Redesigning a three-helix minibinder against a ferritin family protein, one trial at a time

The target is a ferritin family protein from an unclassified member of the Methanomassiliicoccales.

Target sequence: MSRTIGSGKDELEVLYAAIAIEEFGIEFYHRLEKCVAEEGGKALMRGLARDEAHHRQVILDEVRRITGGKVEQRRVDLTGYGIEPSKVFMSLPTDRCLTIKEEMEVLKVGMEVERRSIDMYASAAKDSIDEEVRGRLLQLVDIERGHLRLLEENEHMLRMEGSWYGYTPILEG

Starting binder, 71 residues: NMSLKELIDYMVKNYDKMSVEEFSKAFKELDKMHKKYISNGQYYSEESIELIDKYFFLSEVYDENKAKAKQ

Modelled complex:
């Protein structure tokens, strides 16, 4: 009998992919914090980076539970999830602040990353056979939807008012 | 030729003994390596958590040095 997508082996691969996505988010938002001049924008990026770090820890705990405490080093190709780290990171300046136009562009990149994370986590949750893994992925979906809304609000404020809305903690379960 | 981890560990150990110019030159090289690391394919290990934290510590030192140089 041939296996279908959603076997137990596929769940572990999903969790490692999720860790890689969260690591991308941590790196992305931390670098943006350095690049954005206004404190409202820095607060947004700092808050999002902290949330992504927490998400990574939650997913890591699930990997440890499933594997009996062994976490492997794995290379994950995020381009299969529509995330292209090389395009994102190589476009960011090293020694200057972003212009407002660039700030709007990186917010749109952040929104796209969050949408792809939501899609990936929701699809993985639907296919998951491990109840705890499914529950964690659904929690991540709710939180990432909150991140998407927050990014959208900040992009709107920046576009309309030239200022940042800032960060609001995501209280989704 | 140092690996990313070796360079990060060296700079964390020695940052307070390096001149501003020495640190700046080393950090610019580190940043190129780190961007390449995060750009080439994401992967997870407990080591990557430590690398992220150490990199951002060194990034803060770099920013502080630039701020002092403008005084």

Structures and outcomes alike are computed, not measured: every verdict below rests on a predicted interface score.

The first trial makes one swap, Q to F at position 42, in the loop between the binder's second and third helices. It comes out level by the score, so the starting design remains the best design so far. Q42 pairs backbone to backbone with the target's V76 and lays its side chain on the target's L78. For F42 the model settles on no clear placement, so the contacts can't say what the aromatic ring does here.

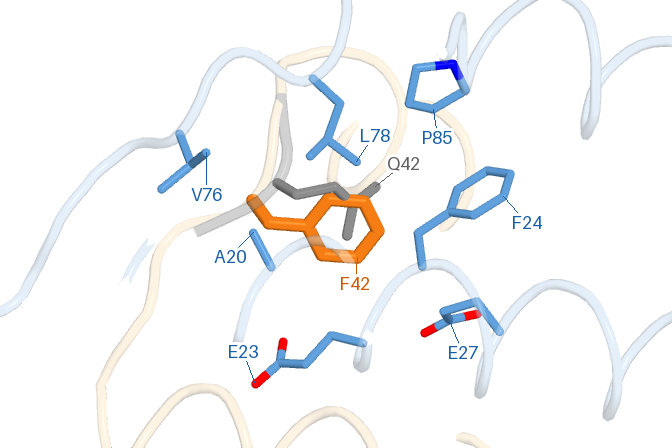
Q to F at position 42, with the old side chain in gray, the new one in orange and the target's residues, among them F24, V76, L78 and P85, in blue. In every panel, a dashed line is a polar contact in that particular model; the text follows the consensus of the predictions, so the two can differ.

Trial 2 pairs S to F at position 48 with E to K at position 60, both on helix 3. The pair is inferior by the score and is dropped. Beforehand, S48 only grazes the target's E23, and E60 has no lasting partner. Neither new side chain gets a reliable position in the model, so the contacts don't explain the loss, and the two swaps can't be told apart.

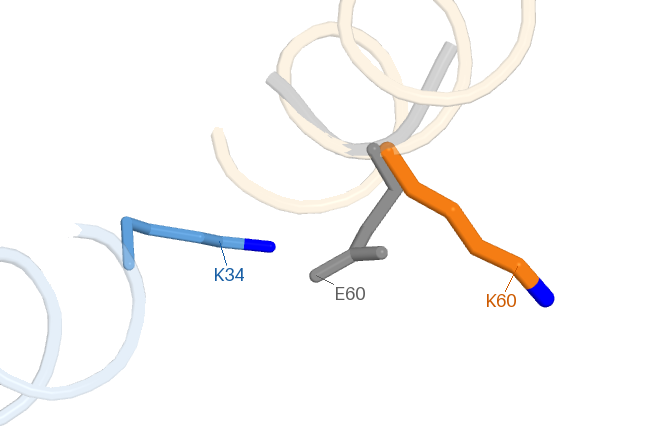
E to K at position 60, laid onto the earlier design's pose, near the target's K34.

Trial 3 swaps Y to A at position 44, in the same loop. This one is far superior by the score and becomes the best design so far. Y44 rests on the target's Y16 and I19, with a backbone pairing to R74. A44 still touches Y16 and I19, adds A20, and its backbone now hydrogen-bonds to E23 instead. Next door, the binder's Y43 gains the target's A20, E23 and F24 but leaves R75, while the binder's E46 loses its salt bridge with R64. A likely reason is size: the small alanine leaves room for Y43 to reach new surface.

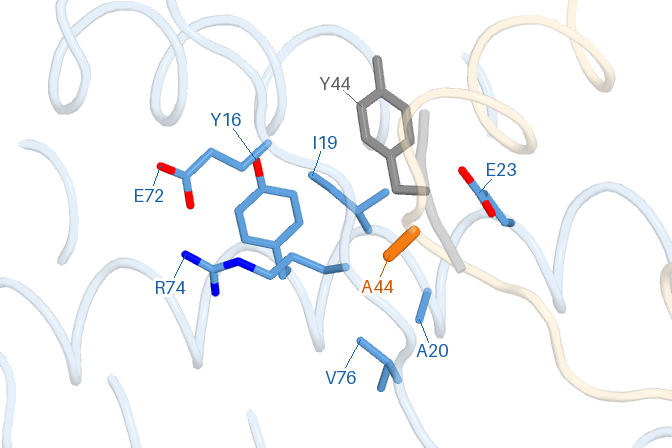
Y to A at position 44, with the target's Y16, I19, A20, E23 and R74 among the residues drawn.

Trial 4 returns to position 48 on helix 3, this time with S to V. It is inferior by the score, and S48 stays. In the best design so far, S48 hydrogen-bonds to the target's E23; V48 merely brushes E23 and Q73. Valine's side chain cannot hydrogen-bond, which probably contributes. The binder's Y43 also lets go of the target's A20, E23 and F24 in this model.

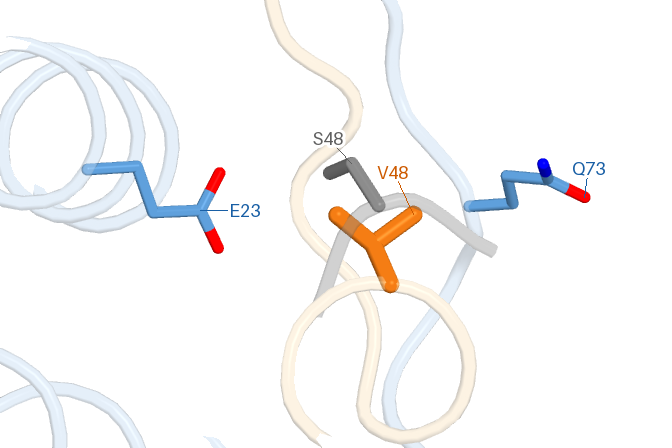
S to V at position 48, beside the target's E23 and Q73.

Trial 5 combines Y to V at position 43, in the loop, with F to S at position 56, on helix 3. Together they are inferior by the score and go no further. Y43 covers the target's A20, E23, F24, L78 and P85 and pairs through its backbone with V76; V43 keeps none of this and leans on Q73. F56 sits against the target's I26 and H30, whereas S56 has only a hydrogen bond to H30. Both swaps give up greasy surface, a plausible cause, but the trial can't divide the blame.

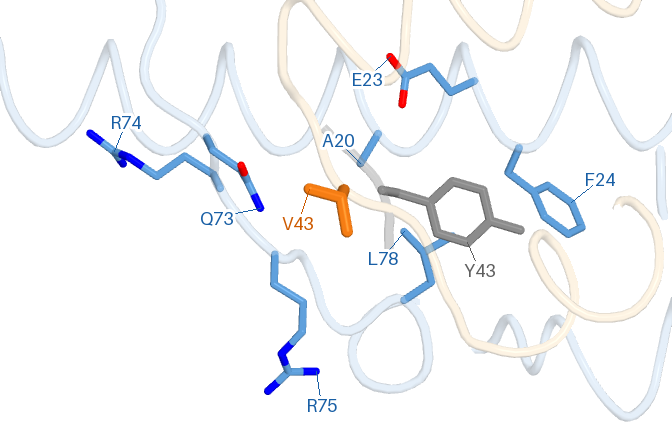
Y to V at position 43, with the target's A20, E23, F24, Q73 and L78 among the residues drawn.

Trial 6 makes three swaps: I to L at 38 and N to L at 40, both on helix 2, and I to F at 52, on helix 3. The set is far inferior by the score, and none is kept. L38 holds on to the target's E27 and F89 but loses R31. L40, like N40, just skims R75. F52 keeps I26 and E27 but loses E23. These are modest changes for so large a drop, and the contacts don't fully account for it.

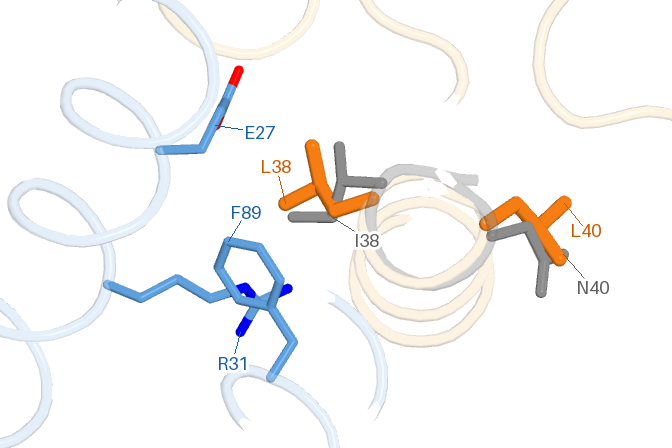
I to L at position 38 and N to L at position 40, near the target's E27, R31 and F89.

Trial 7 tries I to V at position 38 alone. By the score it is on a par with the best design so far, which therefore stands. V38 touches the target's E27 and F89 but not R31, the same contacts L38 had. Giving up the R31 contact here seems to cost little.

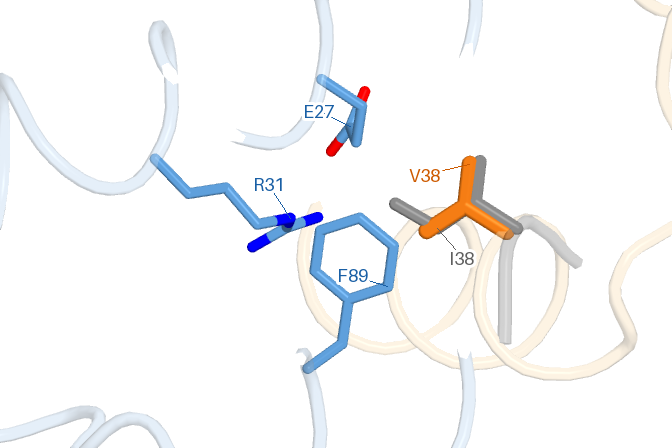
I to V at position 38, with the target's E27, R31 and F89.

Trial 8 joins D to E at position 31, on helix 2, and I to Y at position 49, on helix 3. The result is far inferior by the score, and both are discarded. D31 forms a salt bridge with the target's R31. I49 nestles against I19 and L60, and its backbone hydrogen-bonds to R56. Neither replacement is placed with confidence. Glutamate keeps the charge but is longer, and tyrosine is much bulkier than isoleucine; either change could be at fault.

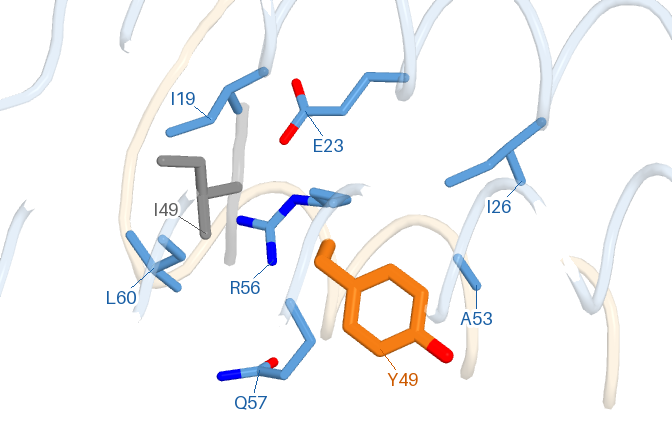
I to Y at position 49, with the target's I19, R56 and L60 among the residues drawn.

Trial 9 changes F to I at position 56, on helix 3. It is superior by the score, and I56 is carried forward. F56 touches the target's I26 and H30, while I56 keeps only H30. Elsewhere, the binder's Y55 gains a hydrogen bond to R31, while S45 leaves Q73 and I52 leaves I26. With more contacts lost than gained, the list doesn't plainly explain the improvement.

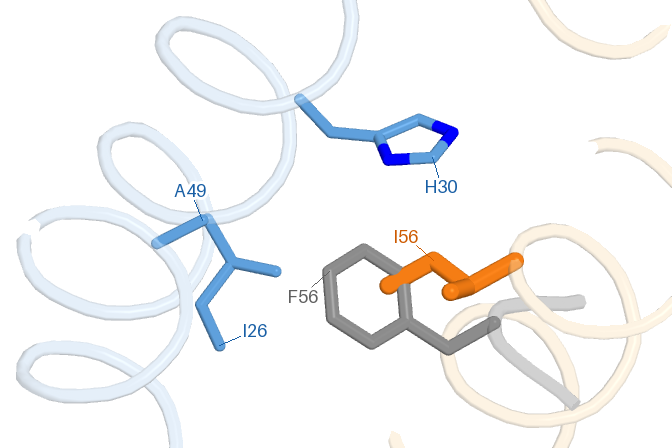
F to I at position 56, with the target's I26, H30 and A49.

Trial 10 sets I to S at position 38, on helix 2, beside E to L at position 46, at the start of helix 3. The pair is superior by the score, and both swaps join the best design so far. S38 exchanges some of isoleucine's packing for a hydrogen bond to the target's E27, keeping F89. E46 has no lasting contact by this stage, while L46 settles on V71. A polar group beside a charged residue and a greasy one beside valine both make chemical sense, but the gain can't be assigned to either.

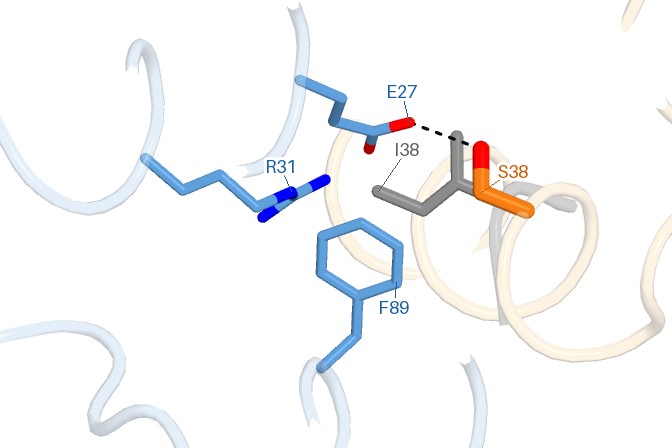
I to S at position 38, with the target's E27, R31 and F89.

Trial 11 tests D to N at position 31 by itself. It is far inferior by the score, so D31 stays. D31 has a salt bridge and a backbone hydrogen bond with the target's R31; N31 has no dependable placement. Asparagine is close to aspartate in size but carries no charge, so the lost salt bridge is the likely reason.

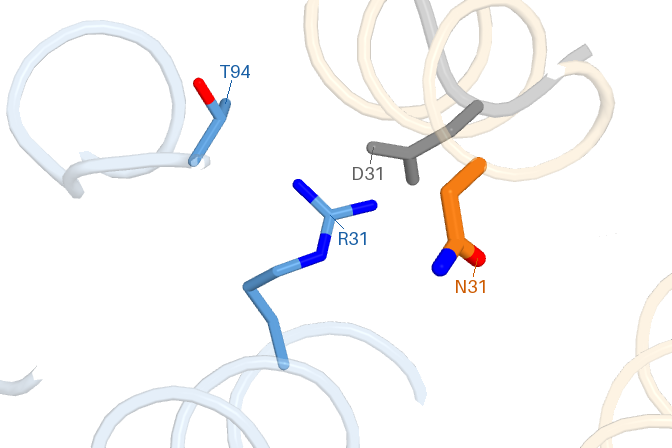
D to N at position 31, with the target's R31 and T94.

Trial 12 puts Y to L at position 43, in the loop, together with D to E at position 53, on helix 3. The combination is far inferior by the score, and neither is kept. Y43 has its broad contact with the target's A20, E23, F24, L78 and P85, and D53 forms a salt bridge with R56. The model is unsure where either new side chain goes, so the cause stays open.

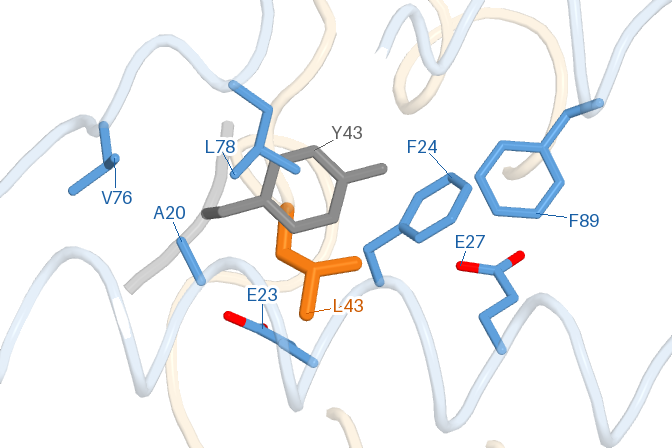
Y to L at position 43, laid onto the earlier design's pose, with the target's A20, F24, V76, L78 and F89 among the residues drawn.

Trial 13 makes the single swap Y to T at position 43. The outcome is a tie by the score, and Y43 remains. T43 gives up tyrosine's contacts and touches only the target's Q73. In partial exchange, the binder's Q42 regains its backbone pairing with V76, A44 pairs with R74, and L46 reaches L60. These gains may offset the lost packing.

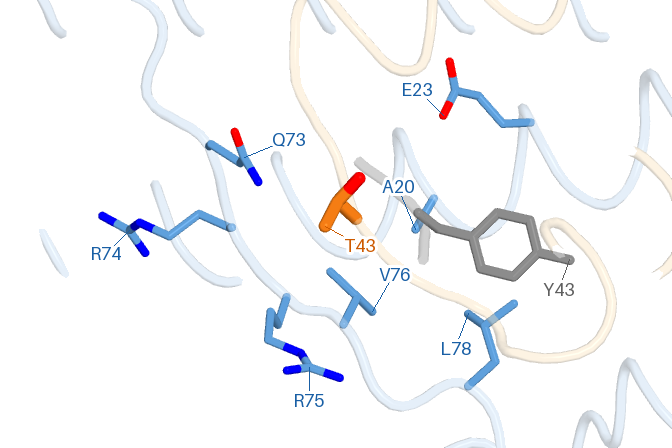
Y to T at position 43, with the target's A20, E23, Q73, V76 and L78 among the residues drawn.

Trial 14 groups Q to F at 42 and Y to T at 43, in the loop, with I to L at 52, on helix 3. The trio is superior by the score and becomes the best design so far. F42 now covers the target's E23, F24, L78, P85 and F89 and pairs with V76, much of the surface Y43 held before. T43 sits on Q73, and L52 keeps E23 and I26 but not E27. An aromatic ring suits such a largely greasy patch. Since T43 alone made no difference, the gain probably involves F42, L52 or the combination.

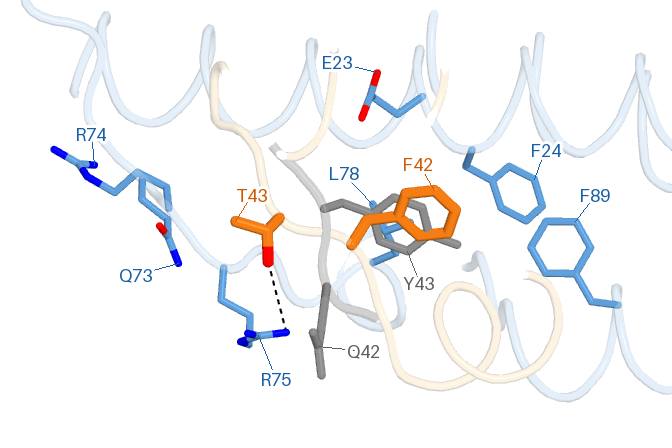
Y to T at position 43 and Q to F at position 42, with the target's F24, Q73, L78 and F89 among the residues drawn.

Trial 15 brings S to D at position 38, on helix 2, and E to H at position 47, on helix 3. They are far inferior by the score and are left out. S38 hydrogen-bonds to the target's E27 and touches F89; E47 only skims Q73. Neither replacement is confidently placed. A negative charge facing E27 may repel it, though H47 could share the blame.

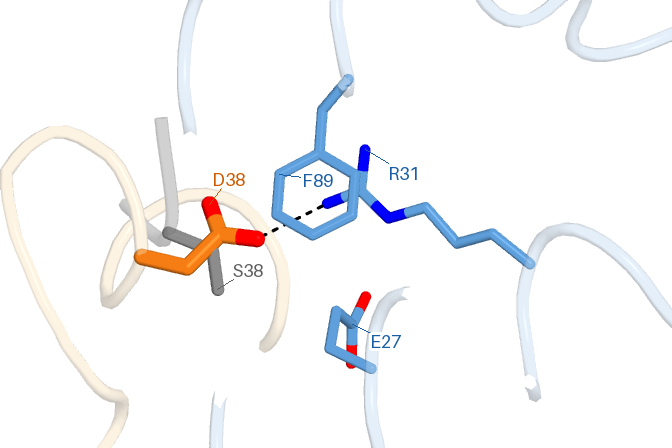
S to D at position 38, with the target's E27, R31 and F89.

Trial 16 takes F to M at 42, in the loop, plus S to T at 48 and I to M at 56, both on helix 3. The three are inferior by the score and are set aside. M42 gains the target's A20 but loses P85 and F89. T48 grazes E23 just as S48 does, and M56 adds I26 to H30. Losing the aromatic ring at 42 may matter most, but the trial can't prove it.

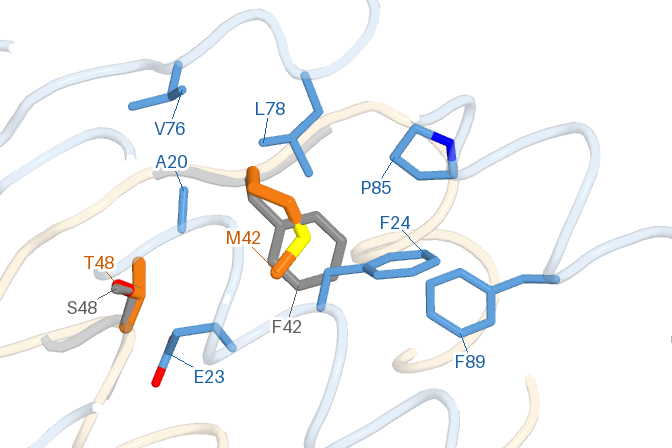
F to M at position 42 and S to T at position 48, with the target's E23, F24, L78, P85 and F89 among the residues drawn.

Trial 17 trims S to A at position 45, in the loop. It is far inferior by the score, and S45 stays. S45 lies against the target's Q73, while A45 has no clear position. Alanine lacks serine's hydroxyl, but one light contact doesn't explain so large a drop.

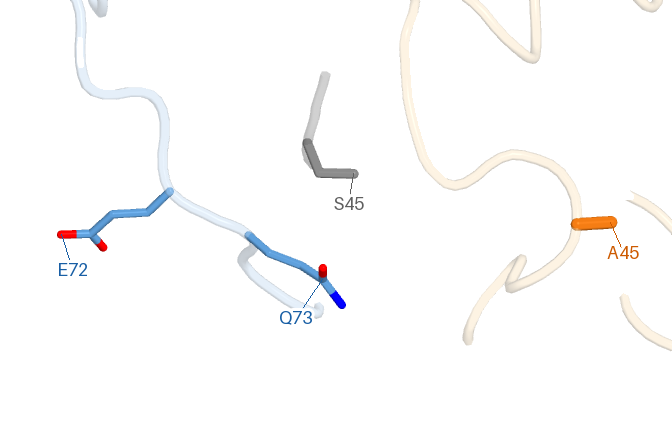
S to A at position 45, laid onto the earlier design's pose, with the target's E72 and Q73.

The best design overall is therefore the one from trial 14, far superior to the start by the score. It carries A44, I56, S38, L46, F42, T43 and L52.

Final binder: NMSLKELIDYMVKNYDKMSVEEFSKAFKELDKMHKKYSSNGFTASLESIELLDKYIFLSEVYDENKAKAKQ

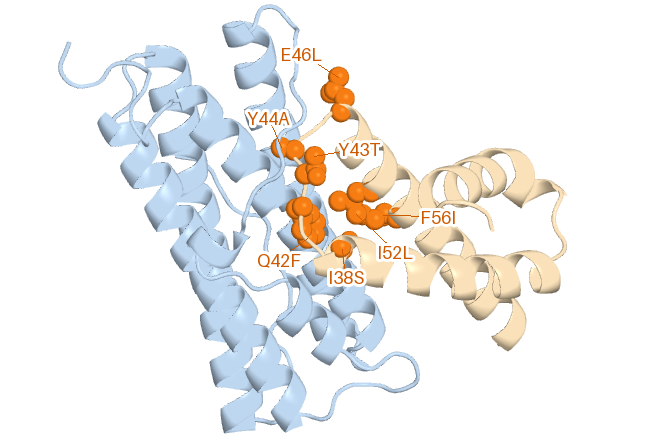
The whole final complex, with the target in pale blue, the binder in pale orange and the side chains that differ from the start as orange spheres.

What this target wants, as far as the predictions favor anything, is a compact loop between two helices that carry well-placed charges. The clearest charge is D31 facing the target's R31: asparagine alone is far inferior, and glutamate fails in company with another swap. In the loop, the predictions favor small alanine at 44 and serine at 45, the latter for reasons the contacts don't show. Position 42 can hold a phenylalanine over the target's F24, L78, P85 and F89, though its benefit appears only alongside other swaps. With tyrosine still at 44, it made no difference. Position 43 tolerates threonine.

On helix 3, serine is the best choice tried at 48, and valine there is inferior on its own. Position 56 favors isoleucine over phenylalanine; serine and methionine do worse, but only in combinations. Leucine at 46 and 52 appears in superior sets without being proven alone. On helix 2, position 38 accepts valine and does well with serine when L46 is present, while aspartate belongs to a far inferior pair. The things to avoid are losing the charge at 31, removing the serine at 45 and putting valine at 48.